# Stepwise redesign of a minibinder against a HEPN domain protein

The target is a MAE-28990/MAE-18760-like HEPN domain-containing protein.

Target sequence: MNAANLLTFFEERFEEVDAYVNLLEELERAAQDGAPRLNGTEYKISAAQQKILYSSLYLQLYNLVEATVSRCVEAITQAAAHAGQWKPYQLSDELHREWVRSIARTHTDMSPENRLKHAMRLSEHIVQQLPVDNFSVEAGGGGNWDDEAIFAMGKRLGCVISITDQTRRAVKANMRDDLGPLKLVKDRRNGLAHGSISFVDCADGVAVDELRRMASSVESYLREVIECFIRHIESHNFLRPNFRPNGGAP

Starting binder sequence: MKKLTRAQRREIARLEEQIDALEDEIVVALRNLHEDVTRARRVSARKGISPEGEKAAIEELQQGFLAITLPLFERIHQLEKRIAEVKAQ

This is the structural model for those sequences.
Amino acid sequence: MNAANLLTFFEERFEEVDAYVNLLEELERAAQDGAPRLNGTEYKISAAQQKILYSSLYLQLYNLVEATVSRCVEAITQAAAHAGQWKPYQLSDELHREWVRSIARTHTDMSPENRLKHAMRLSEHIVQQLPVDNFSVEAGGGGNWDDEAIFAMGKRLGCVISITDQTRRAVKANMRDDLGPLKLVKDRRNGLAHGSISFVDCADGVAVDELRRMASSVESYLREVIECFIRHIESHNFLRPNFRPNGGAP
Amino acid sequence: MKKLTRAQRREIARLEEQIDALEDEIVVALRNLHEDVTRARRVSARKGISPEGEKAAIEELQQGFLAITLPLFERIHQLEKRIAEVKAQ
């Protein structure tokens, strides 16, 4: 249902990131004239504090990536479950497997009685002609999202992730540590979360211009990914071709 | 949070492929059930079979589905347990 809301969600969340990068740019500029100061106080913002603020952008960008991908994936399952329109046999092969997986996999105790219940639930959808109900895709959780993981999720869902050559080059180009921006964001976020790098050390040698370029590359990439998910939903590619409205356009 | 080794990642990937194949078997069984139920309803309408007779035929098809898929569910469960064990190493 909410394909149109994906861009609105992303734009609202990216405005927060953009506002934060604007702050970093102003701090770097002010630091050229000595330690920045809070207005109306004797407090000086130390170099260490500035580096901590720089490093926090990796966390914010990773959160944006994860939230965006989760919403995109959810939008597909919500389309499949919308208003009782679709039955399991009408789903694409990819989404039908995800629906089965949502019922077949459990991360808790699966007694013989519970296995019978789940198998009966699957058959009841067929026998009683029940529509697809709400379900979740097992997406793997936190700490793993980069451009390769997003591409792999697209393949898993039958959603073609087709981005422009310009964006592909930006994502694959070395930004730091032989990593592109998506992999760098993931790597630095994980290092900060595990404590293998401190916030101060994480920002060592990092200029705000690099942080701005990283945020811009992530923005462009996620915007194009969102468009791929929107196209998938609007063309009904989550259904088998012969059940797609309007002549089964891909 | 411990980073998984390359060997652990390969083992998990191999186990996930086996689960994917089992889930595909369940999808096939569901599609076959759909086709068989649809045919049973058409035959019942054409031959004037009672609602009770139609229901019994469909229940038999469901029992066949269960016989095929319950072992698949069990195998998936065992593979999920193995994945959890590998992650805990």

Every structure and binding effect described here is computed, not measured.

1. The first step makes Leu30Ile and Leu33Met in the binder's helix 1, and Gln62Ile and Phe73Asn in helix 2. Both leucines touch target Ile126, Gln62 hydrogen-bonds to target Ser123, and Phe73 lies against target Ala104, Arg115, His118, Ala119 and Leu122. Predicted binding is essentially unchanged, so the starting design remains the current lead. Ile30 and Met33 still reach Ile126, but Ile62 cannot make the hydrogen bond and Asn73 only grazes the surface. New contacts from binder Glu23 and Arg31 may compensate.

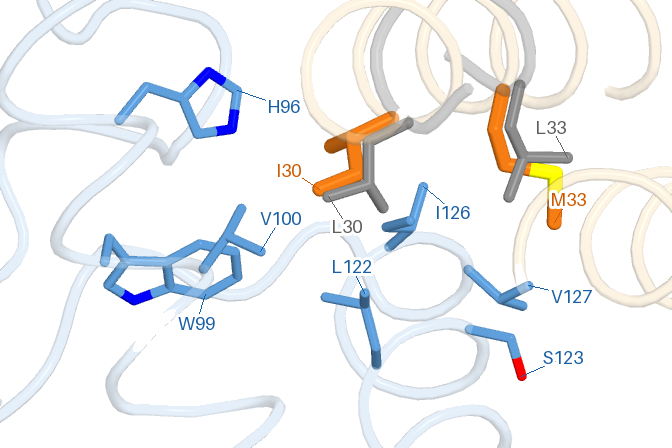
Leu30Ile and Leu33Met near target His96, Leu122, Ser123 and Ile126, with old side chains gray, new ones orange and target residues blue. Throughout, dashed lines are the polar contacts of just the one model drawn; some don't hold up in repeat predictions, and the text doesn't count them.

2. Next come Ile26Ser, His34Lys and Gln62Phe. On the target, Ile26 covers Val100, His34 rests against Tyr89 and Ile126, and Gln62 meets Ser123 and Val127. The variant is far less likely to bind, by the model, and is dropped. It cannot be placed reliably, so lost nonpolar contact at 26 and crowding at 62 are only possibilities.

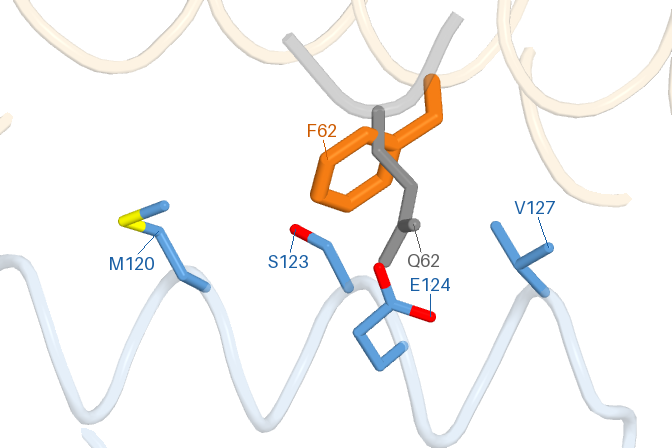
Gln62Phe beside target Met120, Ser123, Glu124 and Val127.

3. Asp24Ser replaces a helix 1 carboxylate that forms a salt bridge with target Arg97. Computed binding holds level, and Asp24 stays. The serine hydrogen-bonds to the same arginine, suggesting that a neutral polar partner suffices here.

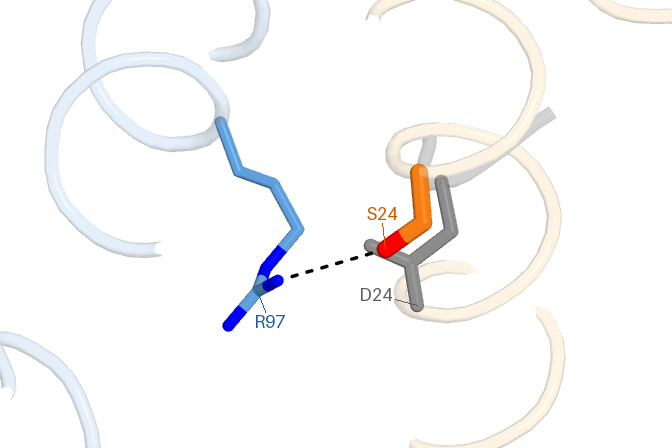
Asp24Ser next to target Arg97.

4. Helix 2 receives Leu66Lys, Thr69Val and Glu80Phe. Leu66 touches target Leu116, Ala119 and Met120, Thr69 brushes Ala119, and Glu80 leans on Arg105. Predicted binding is improved, and this becomes the current lead. Lys66 still reaches Leu116 and Met120, presumably through its aliphatic stem, Val69 remains marginal, and Phe80 meets target Thr106 and His107. The ring may add enough buried surface to offset the salt bridges that helix 1 loses to Arg105, but no replacement can be credited separately.

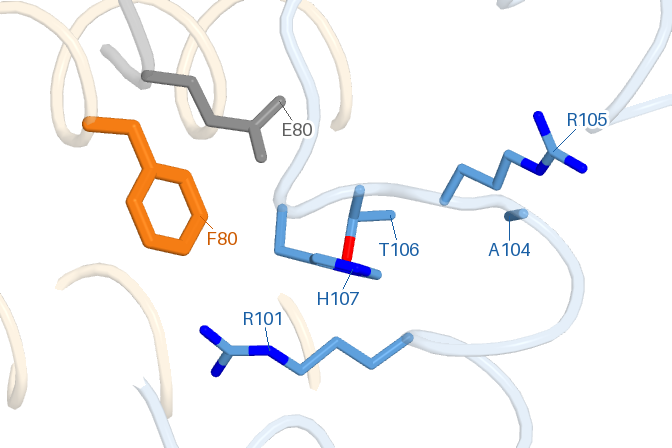
Glu80Phe near target Ala104, Arg105, Thr106 and His107.

5. Leu30Thr changes a helix 1 residue lying against target Leu122 and Ile126. Computed binding goes up, and Thr30 joins the current lead. Threonine keeps both contacts and adds a hydrogen bond to target His96. With a methyl and a hydroxyl, it plausibly suits this border between nonpolar and polar surface.

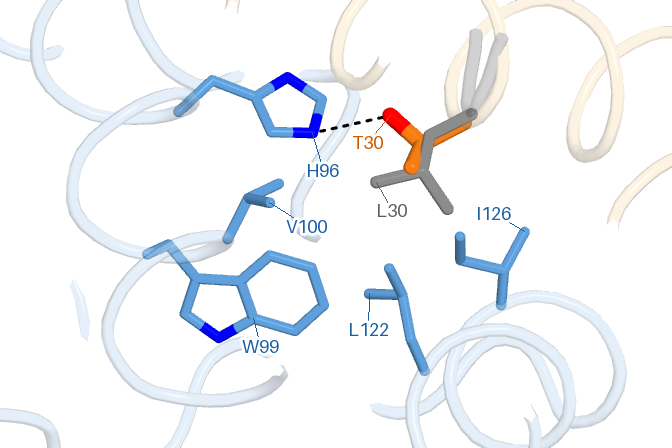
Leu30Thr among target His96, Trp99, Val100, Leu122 and Ile126.

6. This step combines Glu23Asp, Asp24Asn, Thr30Phe and Leu33Ala along helix 1. The acids pair with target Arg101 and Arg97 respectively, Thr30 bonds to His96, and Leu33 touches Ser123 and Ile126. The result is inferior by the score and is set aside. Asp23 bridges both arginines, Asn24 hydrogen-bonds to Arg97, and Phe30 spreads to target Pro88, Trp99 and His125. However, the His96 hydrogen bond goes, Ala33 loses Ser123, and binder Ile26 leaves Val100. The ring may be too bulky for close seating.

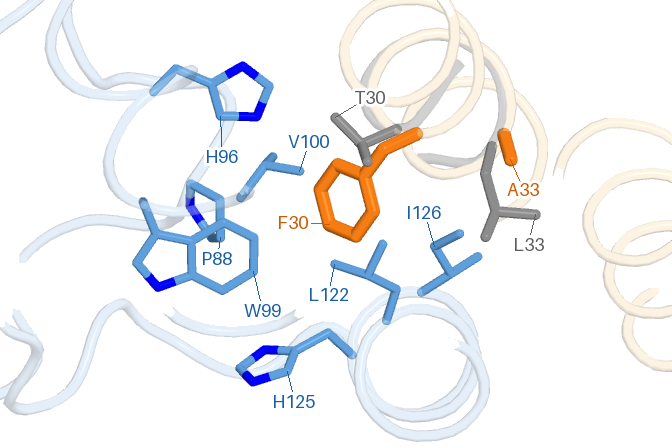
Thr30Phe and Leu33Ala near target Pro88, His96, Trp99, His125 and Ile126.

7. The replacements are Ile19Phe and Val27Ala in helix 1 and Leu70Asp in helix 2. Ile19 has no persistent partner, Val27 touches target His96 and Arg97, and Leu70 touches Arg115, Leu116 and Ala119. Predicted binding hardly moves, and none is kept. Phe19 and Ala27 make only glancing contact, while Asp70 makes none that lasts. The larger side chains at 27 and 70 appear dispensable, perhaps because binder Thr30 now reaches target Val100.

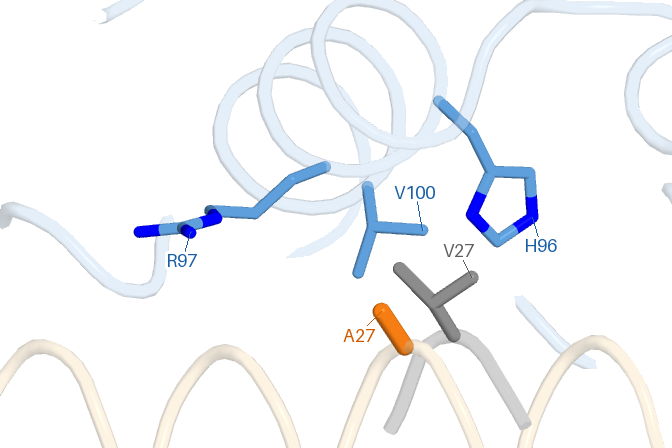
Val27Ala facing target His96, Arg97 and Val100.

8. Ile19Ser is tried with Phe73Leu and His77Asn. Ile19 is free of the target, whereas in helix 2 Phe73 touches target Ala104, Thr106, Arg115 and Ala119, and His77 touches Asp109. By the model, the variant is about as likely to bind, so the current lead stands. Ser19 remains unengaged, Leu73 retains Arg115 and Ala119, and Asn77 hydrogen-bonds to the backbone of target Met110. This looks like an even trade of contacts.

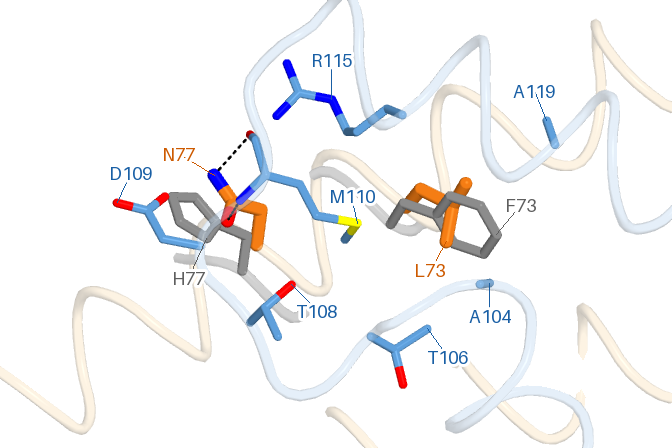
Phe73Leu and His77Asn near target Ala104, Asp109, Met110, Arg115 and Ala119.

9. Glu23Ser in helix 1 accompanies Glu59Asp, Leu70Ala and Lys87Arg in helix 2. Glu23 touches target Arg97 and pairs with Arg101, Leu70 touches Arg115, Leu116 and Ala119, and the other two lack stable contacts. The set is predicted to strengthen binding and becomes the current lead. Ser23 keeps Arg97, Ala70 keeps Leu116, Asp59 stays clear and Arg87 skims target Gly140. Meanwhile, binder Glu16 and Ile19 engage Arg101, and Asp20 settles against Arg97. Shorter side chains may let helix 1 fit these arginines better, though the individual contributions are unresolved.

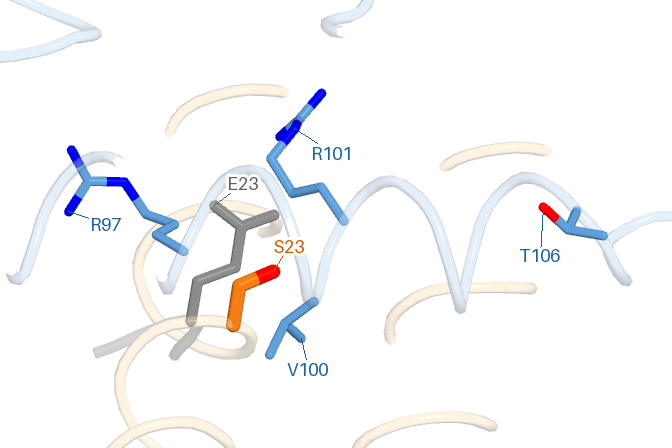
Glu23Ser near target Arg97, Val100, Arg101 and Thr106.

10. Here the binder takes Asp20Asn, Arg31Gln, Arg41His and Ile58Val. Asp20 forms salt bridges with target Arg97 and Arg101, while Arg31 pairs with Asp93 and bonds to the Leu91 backbone. Arg41 bonds to the backbone of target Val127, which Ile58 touches from helix 2. Computed binding goes down sharply, and the variant is discarded. No trustworthy complex emerges, but removing charged anchors along helix 1 is a plausible cause.

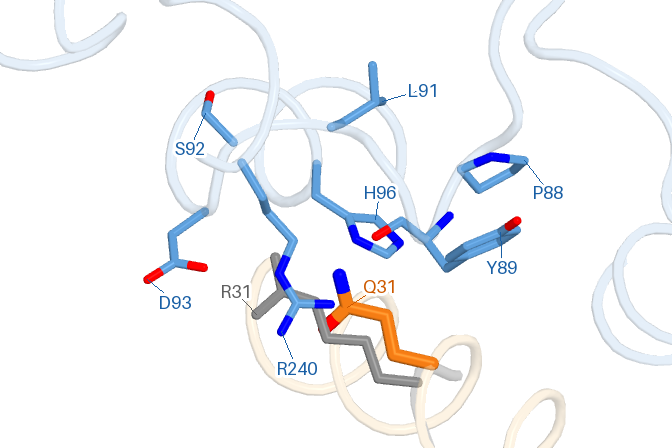
Arg31Gln, laid onto the current lead's pose, near target Leu91, Asp93, His96 and Arg240.

11. Arg31Lys and Arg41Lys are combined with Ala70Leu and Phe80Leu. The arginines bond to the target backbone at Leu91 and Val127, Ala70 touches Leu116, and Phe80 covers Ala104 and Arg105. Predicted binding is greatly reduced, leaving the current lead in place. Lys31 preserves the salt bridge to target Asp93, but both backbone bonds vanish. Leu70 gains no partner, and Leu80 loses Ala104. Arginine's reach and guanidinium geometry may matter beyond its charge, although helix 2 could share the blame.

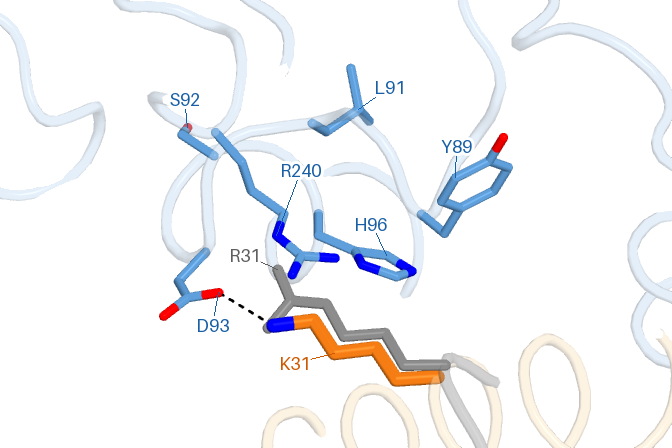
Arg31Lys near target Tyr89, Leu91, Asp93, His96 and Arg240.

12. The next step makes Val27Thr, Gln62Leu and Phe73Gln. Val27 touches target His96, Arg97 and Val100, Gln62 hydrogen-bonds to Ser123 and Glu124, and Phe73 sits among Ile103, Ala104, His118, Ala119 and Leu122. The variant is comparable by the score and is not adopted. The binder shifts, with Thr27 keeping only Val100 and Leu62 only Val127. Gln73 hydrogen-bonds to target Arg115 and the Ala104 backbone, and helix 1 finds Thr106 and His107. These polar contacts may balance the losses.

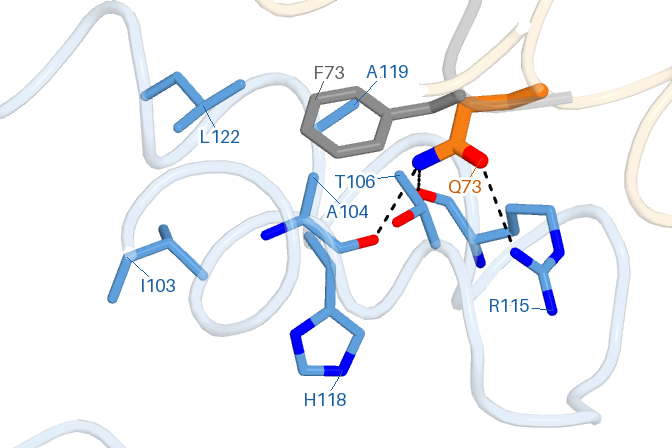
Phe73Gln among target Ile103, Ala104, Arg115, His118, Ala119 and Leu122.

13. Gln62His alters the helix 2 residue that bonds to target Ser123 and Glu124 and rests on Val127. This is predicted to weaken binding, so Gln62 stays. Histidine makes neither bond and only brushes Val127. Since isoleucine and leucine were tolerated in combinations, the missing bonds may not be the whole explanation: a rigid ring may also fit poorly.

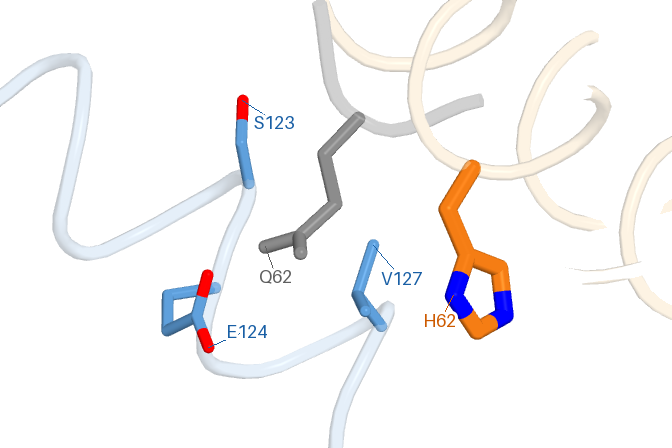
Gln62His beside target Ser123, Glu124 and Val127.

14. Val69Met, Phe73Leu and Phe80Val all fall in helix 2. Val69 touches target Ala119, Phe73 occupies the patch between Ile103 and Leu122, and Phe80 covers Ala104 and Arg105. Computed binding goes down, and the set is dropped. Met69 keeps Ala119, Leu73 moves to target Thr106, Arg115 and Leu116, and Val80 scarcely reaches His107. Binder Glu16 and Ile19 also lose Arg101. Leu73 was tolerated in step 8, which points tentatively to the other replacements or to losing both rings together.

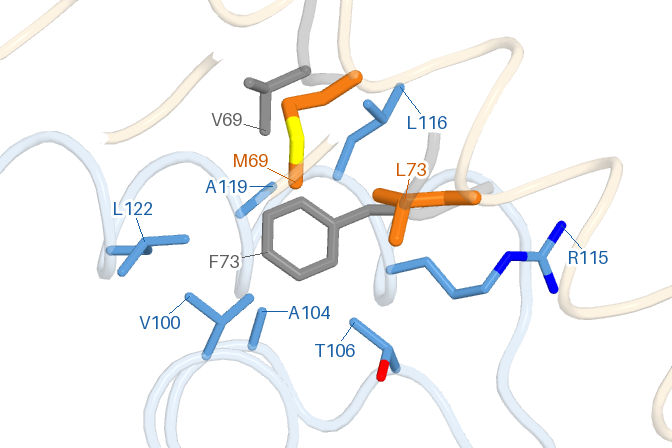
Phe73Leu and Val69Met near target Ala104, Thr106, Arg115, Leu116 and Ala119.

15. Met1Thr, in the N-terminal loop, comes with Asp20Gln, Ser23Trp and His34Phe. Met1 grazes target Gly142 and His194, Asp20 bridges Arg97 and Arg101, Ser23 touches Arg97, and His34 touches Tyr89. The design is much less likely to bind, by the model, and is not retained. Thr1 disengages, Gln20 offers only a hydrogen bond to Arg101, Trp23 meets target Arg105, and Phe34 adds Ile126. Lost charge and added bulk probably disrupt the fit around the arginines.

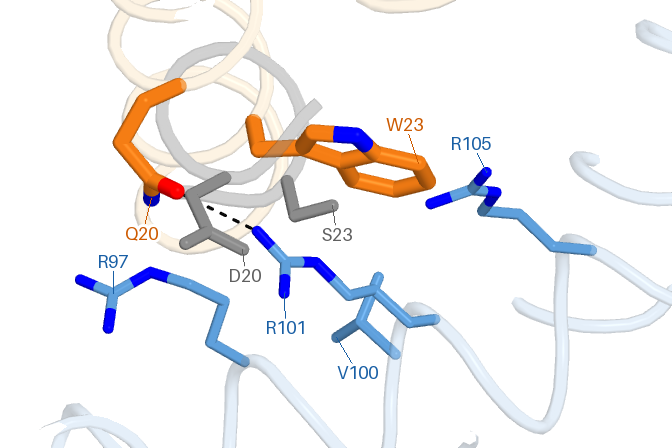
Ser23Trp and Asp20Gln near target Arg97, Val100, Arg101 and Arg105.

16. Asp20Tyr replaces the helix 1 carboxylate shared by target Arg97 and Arg101. Predicted binding falls steeply, and Asp20 is kept. Tyrosine lies against Arg101 but cannot form either salt bridge, and binder Glu16 and Ile19 lose that arginine too. Together with the asparagine and glutamine variants, this suggests that a compact negative charge holds this region together.

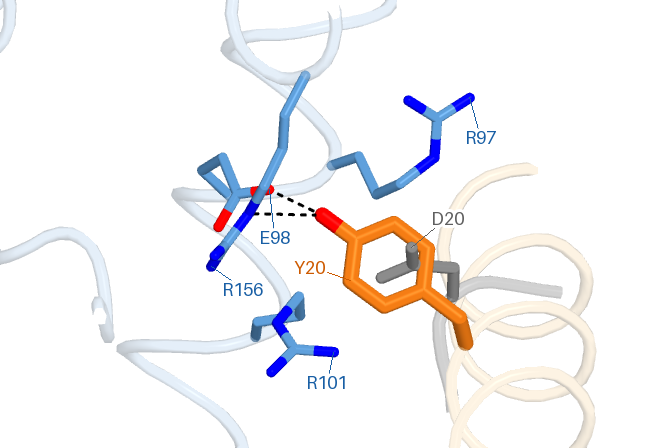
Asp20Tyr near target Arg97, Glu98, Arg101 and Arg156.

The best design is the one from step 9, carrying Glu23Ser, Leu30Thr, Glu59Asp, Leu66Lys, Thr69Val, Leu70Ala, Glu80Phe and Lys87Arg. It is far superior to the start by the score, and its interface is modelled with confidence.

Final binder sequence: MKKLTRAQRREIARLEEQIDALSDEIVVATRNLHEDVTRARRVSARKGISPEGEKAAIDELQQGFKAIVAPLFERIHQLFKRIAEVRAQ

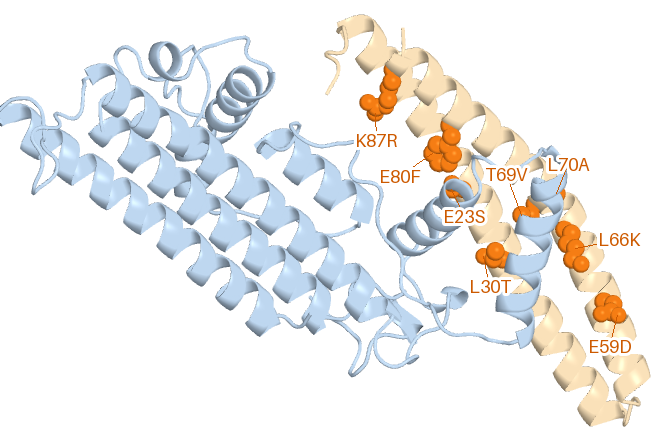
The whole final complex, with the target pale blue, the binder pale orange and side chains that differ from the start as orange spheres.

Against this target, the predictions favor an acidic stretch of helix 1 facing target Arg97 and Arg101, above all binder Asp20, supported by Glu16 and a small residue at 23. Position 24 also accepts serine. At binder position 30 they favor threonine, between target His96 and Ile126. Binder Arg31 and Arg41 appear worth keeping for their bonds to the target backbone, and Ile26 for covering target Val100, although that evidence comes from combined replacements.

On helix 2, the predictions favor Gln62 beside target Ser123 and Glu124 and, less certainly, alanine at 70 and phenylalanine at 80, over target Ala104 and Arg105. Binder Phe73 fills a largely nonpolar patch, yet other side chains are tolerated there in some combinations. The clearest things to avoid are losing the carboxylate at 20 and placing a ring at 62. Bulky aromatics at 23 or 30, and lysine at 31 or 41, occur only in designs with reduced predicted binding.